# Tuning a minibinder against heat shock protein 15

The target is heat shock protein 15, a bacterial ribosome-associated protein. Its site combines a short helix with neighbouring strands and loops, offering hydrophobic side chains, exposed backbone and acidic groups.

Target sequence: MKNNMDAKNQGLAKIRLDKWLWAARFYRTRTLAKQAIESGRVHYGGSRVKTSKEISVGDELTIRQGSATAMTEKTVLVEALTAQRGNATAAEVLYSETKESEERRAYYAEQRKLANLARPDNKPNKKERRDLQRFKSSQD

Starting binder, 72 residues: SEEEELRDDALMFQIFLQIANRMIEGGDKSPRLQRNYRIMRDYLVRRFRKRYGERGAREFLEFVRELDRRIQ

Folding the sequences together gives this model.
């Protein structure tokens, strides 16, 4: 396994955003990644970009995933570049989610849970009833 | 499959060296990058041990010691 480190391991200076999104496993295919960029589900530094956009280590991306009813959003920093799609562990090390993004996702996950508990056919426990009351008050 | 595992191992090794180079040449000591370095190191130690036995794991860790020296 001792290959010439310099020739193979210098990495890319930049890479197409669509390819990187696919390699990082945000989208199952490169075509889906391109569609996400075109539709504005992926922002670079807070702005929409064209599918031809290239990125580098240190860039910040905001990526929306899921259906209209179950959309999630992550803001990530690009930590490494590759043109290949590996397993989940390899994808994990290509980026890191910002702390603010993690907190925002947790907040909206709780809000969705409370909204579901407010539906007439749910039977929440005591803690959930207290949480639900707080949630309904904030809606007013 | 064994073929997919070999590809994944090679890819992980390439990413590992990319991260190590950022730490050595770029001087990047961020906790996030150090965490990813450790994840990749631990993954690769296991893969070298499985593929080449305890001697292979030791040889990889000797290589890591050299990287660590350069990172400091």
């Amino acid at each position: 396994m001792k290959n010439n480190m310099d020739a193979k391991n210098q990495g890319l200076a930049k890479i197409r955003l669509d390819k990187w999104l696919w390699a990082a496993r945000f989208y199952r295919t490169r075509t889906l990644a391109k569609q996400a960029i075109e539709s504005g589900r992926v922002h670079y530094g807070g702005s929409r970009v064209k599918t031809s956009k290239e990125i580098s280590v240190g860039d910040e991306l905001t990526i929306r995933q899921g259906s209209a009813t179950a959309m999630t959003e992550k803001t990530v920093l690009v930590e490494a570049l590759t043109a290949q799609r590996g397993n989940a562990t390899a994808a994990e090390v290509l980026y890191s989610e910002t702390k603010e993004s993690e907190e925002r996702r947790a907040y909206y996950a709780e809000q969705r849970k409370l909204a579901n508990l407010a539906r007439p056919d749910n039977k929440p426990n005591k803690k959930e009833r207290r949480d639900l009351q707080r949630f309904k008050s904030s809606q007013d | 499959s064994e073929e997919e595992e070999l590809r994944d191992d090679a890819l992980m090794f390439q990413i590992f060296l990319q991260i190590a180079n950022r730490m050595i040449e770029g001087g990047d000591k961020s906790p996030r990058l150090q965490r990813n370095y450790r994840i990749m190191r631990d993954y690769l130690v296991r893969r070298f041990r499985k593929r080449y036995g305890e001697r292979g794991a030791r040889e990889f860790l000797e290589f890591v010691r050299e990287l660590d020296r350069r990172i400091q």

None of these binders has been made or assayed, so all structures and binding effects are predictions.

Binder helix 1 lays Met12 and Ile15 against the target helix around Ala90, while binder Gln18 and Arg22 reach target Leu81 and Glu79. Binder helix 2 covers target Val93. Each variant is built on, and compared with, the best design so far, which I call the template. Target residues are labelled as such; all others are the binder's.

## Helix 1 and the target's Thr82 to Leu94 stretch

Re: Leu11Phe + Met40Val + Phe48His, this binder is predicted to bind more loosely. Leu11 rests on target Gln84, and Phe11 spreads onto target Thr82 and Gly86 too. Val40 only grazes target Val93, which Met40 lies against, and position 48 stays off the interface. The loss can't be assigned to any one mutation.

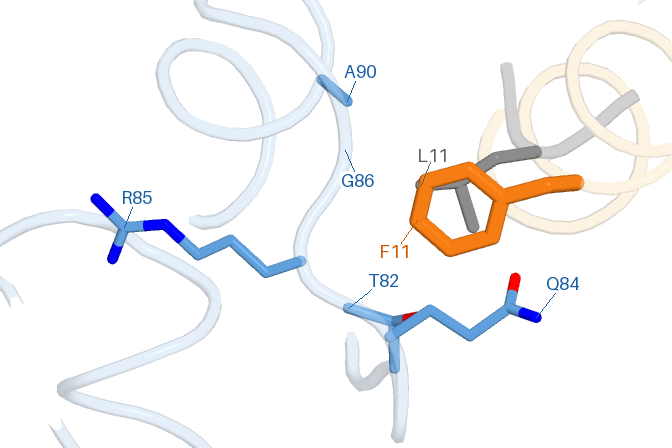
Leu11Phe, with the old side chain gray, the new one orange, and target residues including Thr82, Gln84 and Gly86 blue. These views use one predicted model apiece and draw its polar contacts as dashes; only those that persist from model to model count as bonds in the text.

Change: Asp8His + Leu17Pro + Arg35Lys. Predicted effect on the binder's hold: much looser. The original residues make little or no target contact, yet the variant has no reliable placement. I suspect Pro17, since a mid-helix proline breaks backbone hydrogen bonding.

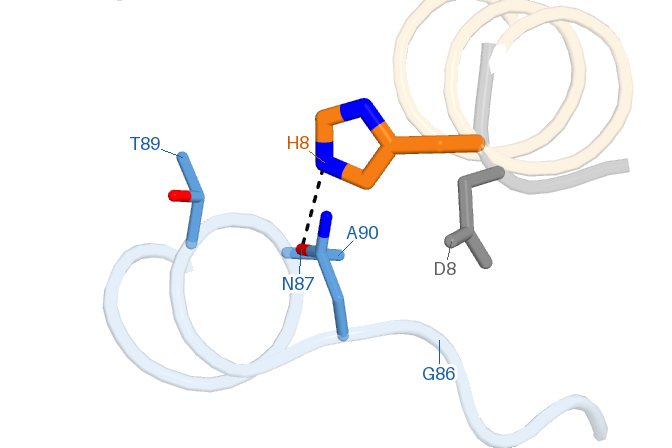
Asp8His near target Gly86, Asn87, Thr89 and Ala90.

With Asp8Leu + Ile15Leu + Val45Tyr applied, predicted binding is enhanced. Asp8 only brushes the target loop, whereas Leu8 settles against target Asn87. Leu15 keeps target Ala90 and Leu94 and adds target Thr82; position 45 makes no lasting contact.

The binder shifts, bringing Gln18 against target Leu81 and Ile19 onto target Val93, which loses its hydrogen bond from Asn36 and its contact with Ile39. Replacing a charge with a nonpolar surface at position 8 may help, though it isn't isolated. This becomes the template.

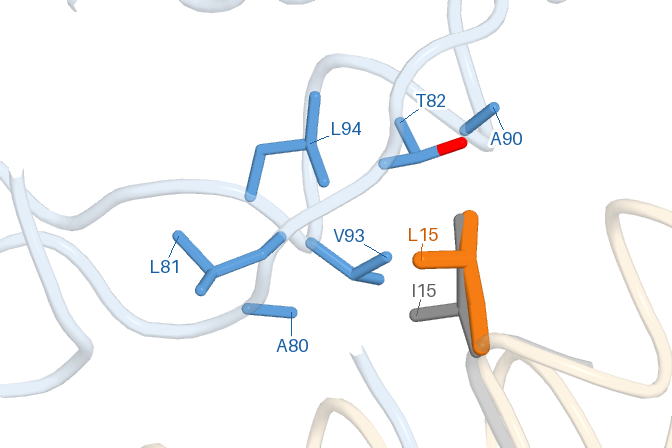
Ile15Leu among target Thr82, Ala90, Val93 and Leu94.

When you put Arg7Pro + Leu17Ser into the binder, predicted affinity falls sharply. In the template, Arg7 skims target Gln84 and Arg85, and Leu17 leans on target Met5. The variant can't be placed with confidence. Proline may distort helix 1, while serine gives up hydrophobic surface and favors a helix less than leucine does.

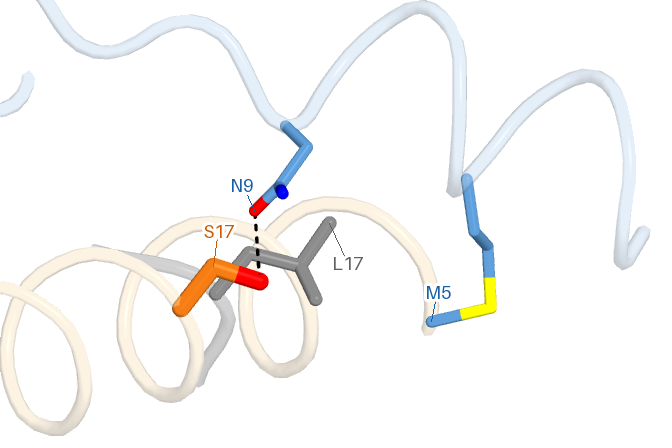
Leu17Ser beside target Met5 and Asn9.

The Gln18Val variant's modelled binding falls far short of the template's. Gln18 hydrogen-bonds to the backbone of target Leu81; valine's side chain cannot, and it touches target Gln10 instead. Helix 2 gains contacts as the binder moves, but Leu15 leaves target Thr82 and Arg22 loses its salt bridge to target Glu79. The glutamine amide probably holds helix 1 in register.

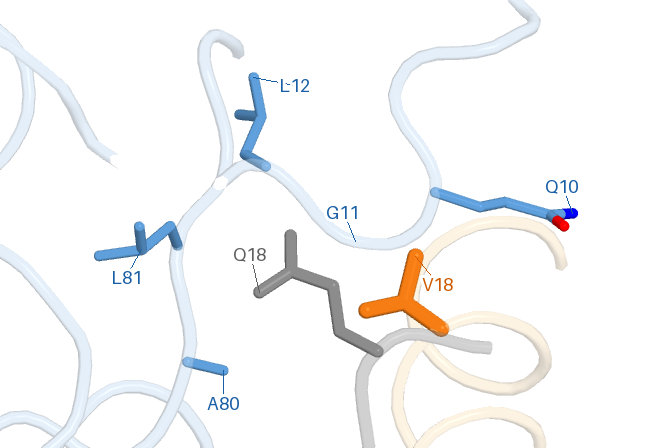
Gln18Val with target Gln10, Ala80 and Leu81.

Compared with the template, the binder carrying Leu15Ile + Arg35Glu shows a gain in predicted affinity. The restored Ile15 keeps target Thr82 but not target Ala90 or Leu94, and Glu35 gives up the salt bridge that Arg35 makes to target Glu92 in the template.

Those losses don't explain a gain. The accompanying shift might, as it puts Met12, Ile39 and Tyr43 against target Asn87, Val93 and Thr89, respectively. Both mutations go into the template.

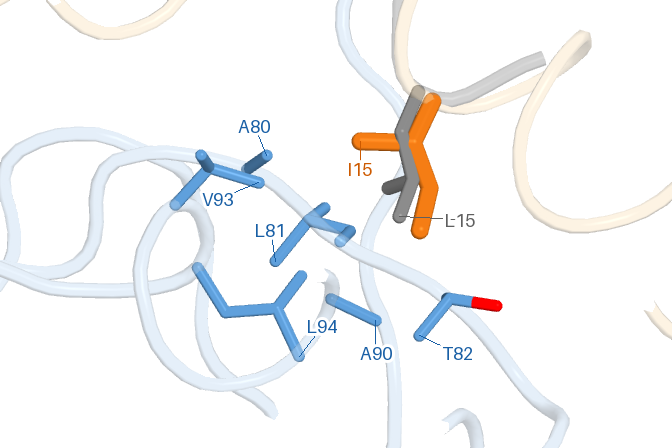
Leu15Ile among target Thr82, Ala90, Val93 and Leu94.

Re: Met12Ser + Ile15Thr, the binder is expected to bind far more loosely. Met12 covers target Asn87, Thr89 and Ala90, and Ile15 meets target Thr82. With small hydroxyl side chains at both positions, no dependable complex emerges, probably because much of the helix's hydrophobic face is gone.

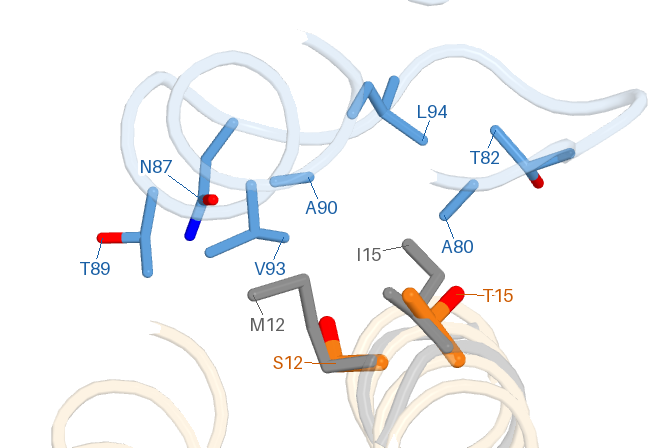
Met12Ser + Ile15Thr laid onto the template's pose, near target Thr82, Asn87, Thr89 and Ala90.

Change: Leu11Thr. Computed effect on the hold: about the same. Threonine keeps leucine's contact with target Gln84 and drops the one with target Thr82, which suggests that a full leucine isn't needed here. The template retains Leu11.

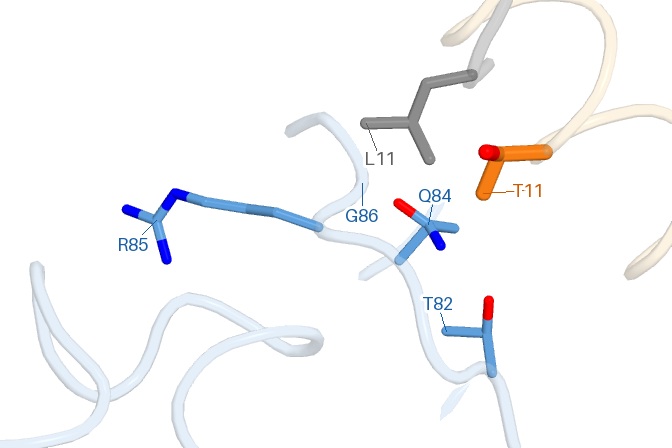
Leu11Thr beside target Thr82, Gln84, Arg85 and Gly86.

## Around target Glu79 and Val93

With Arg22His applied, predicted binding is greatly reduced. Arg22 lies against target Val57 and grips target Glu79 through both a backbone hydrogen bond and a salt bridge. His22 still touches that valine and hydrogen-bonds to the glutamate, but the salt bridge goes, and the binder shifts at the expense of contacts from Leu8, Met12 and Ile39. Shorter and mostly neutral, histidine seems to lack the necessary reach and charge.

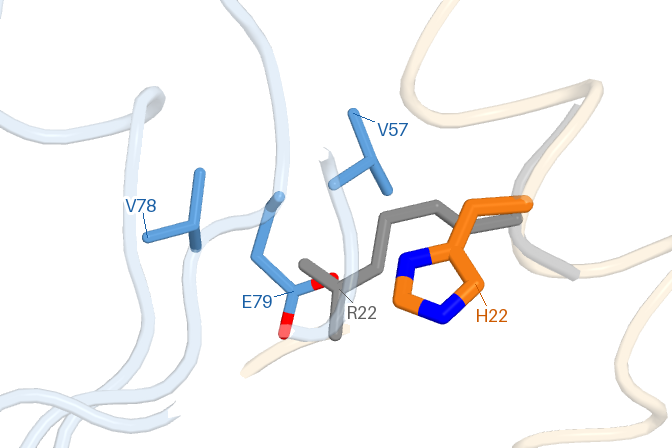
Arg22His, with the old binder laid onto the new pose, near target Val57, Val78 and Glu79.

When you put in Arg32Leu + Asn36Asp, computed affinity falls steeply. Arg32 hydrogen-bonds to the backbone of target Glu92 and Tyr95 and rests on target Ser96, while Asn36 sits against target Val93. The variant's placement is uncertain. Leucine can't replace those bonds, and aspartate brings negative charge toward an acidic surface, so either could be responsible.

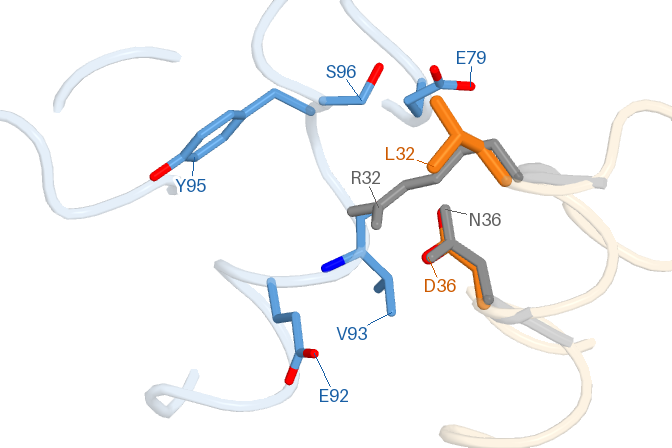
Arg32Leu + Asn36Asp laid onto the template's pose, near target Glu92, Val93, Tyr95 and Ser96.

The Ile19Glu variant is predicted to underperform the template by a wide margin. Ile19 makes a hydrophobic contact with target Val93, and with glutamate there is no well-defined binding mode. Burying a carboxylate against valine, close to target Glu79, is likely to be costly.

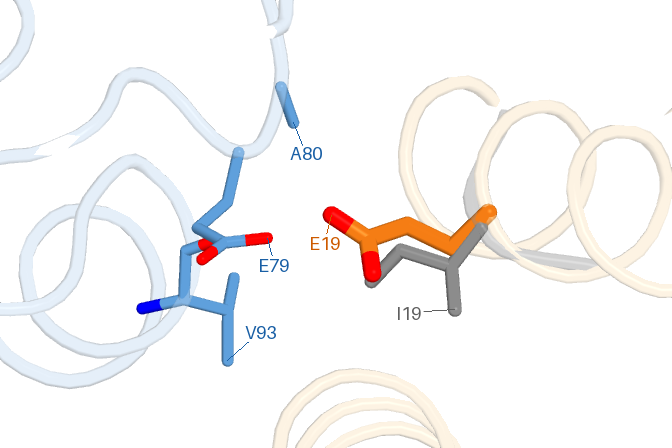
Ile19Glu laid onto the template's pose, with target Glu79, Ala80 and Val93.

Compared with the template, the binder carrying Met40Ala shows a gain in modelled affinity. Met40 presses on target Val93, which alanine hardly reaches. The binder resettles: Arg7 hydrogen-bonds to the backbone of target Arg85, Ile15 meets target Leu94, and Leu33 meets target Glu79. Meanwhile Leu8 and Met12 leave target Asn87, and Ile19 leaves target Val93.

My inference is that alanine makes room for a better overall fit. Valine also shortens this side chain, but its companion mutations obscure its effect. Ala40 joins the template.

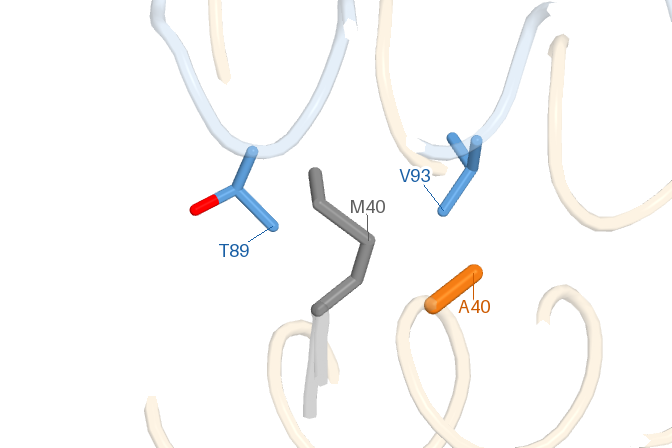
Met40Ala facing target Thr89 and Val93.

## The target's Gln84 loop and neighbouring backbone

Re: Arg7Tyr + Gln14Met + Phe60Ala, predicted binding is much looser. Tyr7 keeps a hydrogen bond to target Gln84 but lacks arginine's bond to the backbone of target Arg85. Position 14 only grazes target Gln10 either way. In the shifted complex, Leu11 leaves target Thr82 and Phe63 leaves target Met1. Phe60 has no steady partner on the target, but removing its ring could loosen the binder's own fold, so the cause stays open.

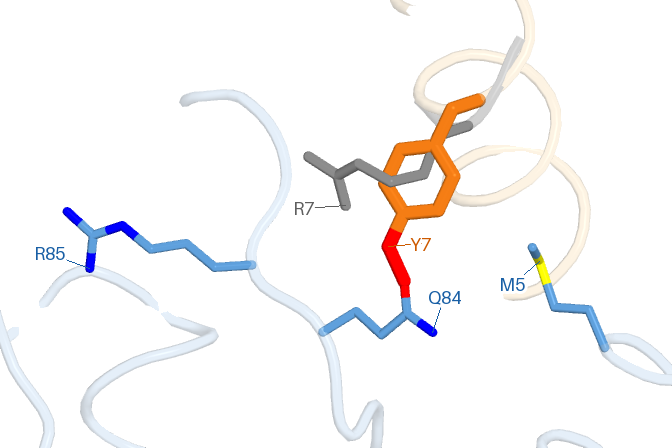
Arg7Tyr near target Met5, Gln84 and Arg85.

Change: Leu11Tyr. Predicted effect on the hold: far looser. Tyrosine keeps target Gln84 but loses target Thr82. The binder moves, breaking Arg7's hydrogen bonds to target Gln84 and Arg85, and Asn36's to target Val93. A ring may be too bulky here, which fits both the tolerated threonine and the poorer variant containing Phe11.

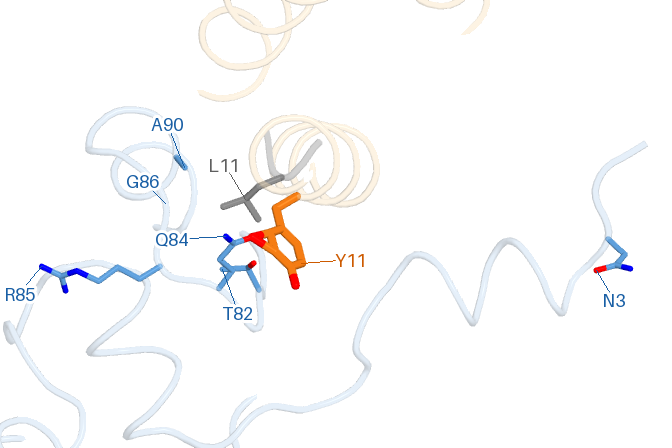
Leu11Tyr beside target Thr82, Gln84, Arg85 and Gly86.

With Gln18Ile + Arg22Trp + Phe60Tyr applied, binding is expected to be severely reduced. No trustworthy complex results. Position 60 is off the interface, whereas Gln18 and Arg22 supply the polar links to target Leu81 and Glu79. Their loss is the likely cause, given the single mutations at those positions.

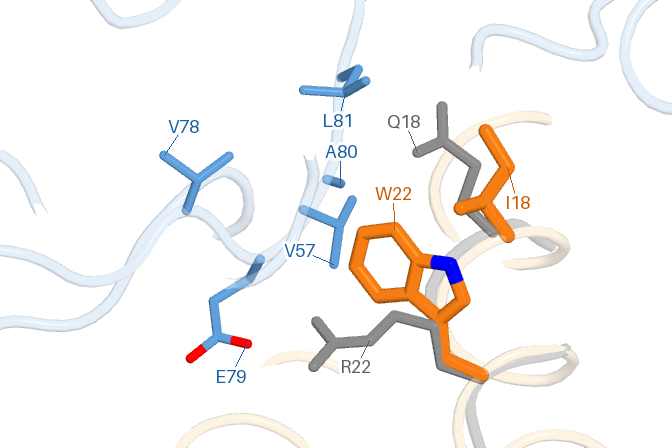
Gln18Ile + Arg22Trp laid onto the template's pose, near target Val57, Glu79, Ala80 and Leu81.

When you put Ala10Asp into the binder, predicted affinity roughly holds. Neither residue engages the target consistently, so the charge probably stays in solvent. Phe63 loses touch with target Met1 at no evident cost. The template keeps Ala10.

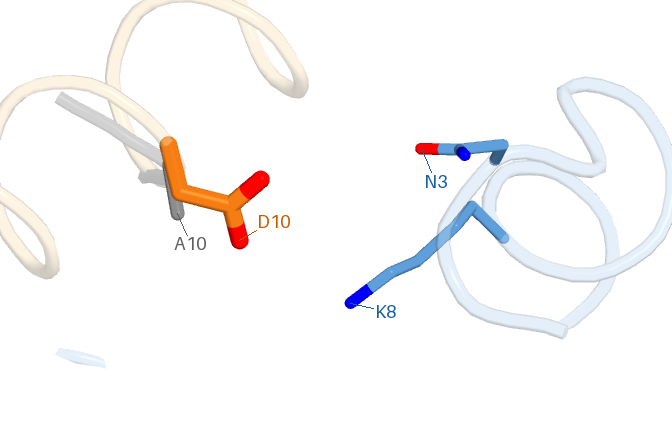
Ala10Asp with target Asn3 and Lys8.

## Helix 2 and the target's Glu92 to Ser96 stretch

The Leu8Phe + Ile15Leu + Asn36His variant's computed binding greatly underperforms the template's. Phe8 adds target Asn87 to target Gly86, and Leu15 adds target Ala90 and Val93 to target Leu94. His36 reaches target Glu79 and keeps asparagine's backbone hydrogen bond to target Val93, but not the one to target Tyr95.

Elsewhere, Arg7, Gln18 and Leu33 lose interactions with target Gln84, Ala80 and Glu79, respectively. The extra bulk may be buying local contact at the price of overall fit.

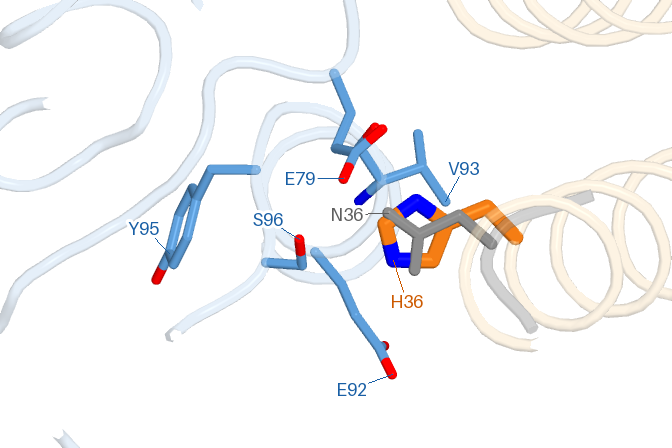
Asn36His among target Glu79, Val93 and Tyr95.

Compared with the template, the binder carrying Leu6Asp + Arg22Phe + Asn36Trp shows a large loss of predicted affinity. It has no convincing docked position. Leu6 is off the interface, so likelier causes are losing Arg22's grip on target Glu79 and forcing a large ring into Asn36's place beside target Val93 and Tyr95.

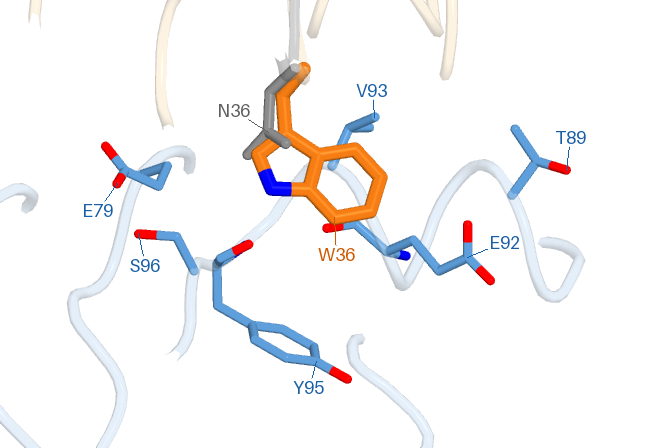
Asn36Trp laid onto the template's pose, near target Glu79, Glu92, Val93 and Tyr95.

## The whole interface

The best design is the starting binder with Asp8Leu + Arg35Glu + Met40Ala + Val45Tyr, and it is predicted to bind far better than the start.

Its sequence: SEEEELRLDALMFQIFLQIANRMIEGGDKSPRLQENYRIARDYLYRRFRKRYGERGAREFLEFVRELDRRIQ

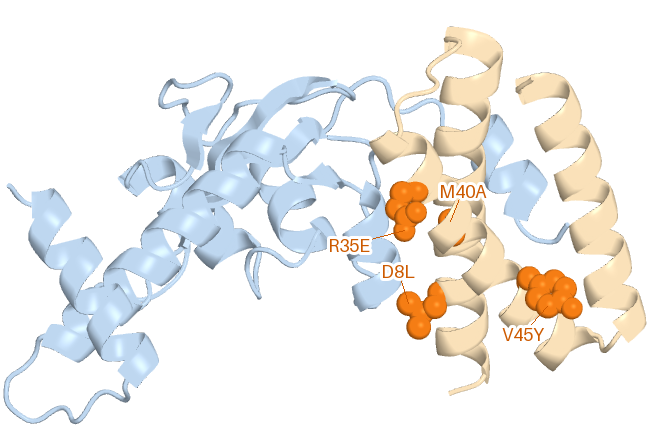
The final complex, with the target pale blue, the binder pale orange, and side chains that differ from the start as orange spheres.

The predictions favor polar anchors around a modestly sized hydrophobic patch. The clearest anchors are Gln18, an amide for the backbone of target Leu81, and Arg22, a long cation for target Glu79. Asn36 at target Val93 and Tyr95, Arg32 near target Ser96, and Arg7 at the target's Gln84 loop also look worth keeping, although that evidence comes from combined mutations.

Between them, the predictions favor nonpolar Leu8, Met12, Ile15 and Ile19, with a small alanine at position 40. Ile39 and Tyr43 also line the target helix, but no variant probes them. Position 11 accepts leucine or threonine, and position 10 tolerates aspartate. Leu8, Glu35 and Tyr45 are carried forward without individual proof of benefit.

The predictions argue against an aromatic ring at position 11, an acid at 19, and losing the polar anchors at 18 and 22. Less directly, they disfavor bulk or negative charge at 36, small polar residues at 12 and 15 together, and proline within helix 1.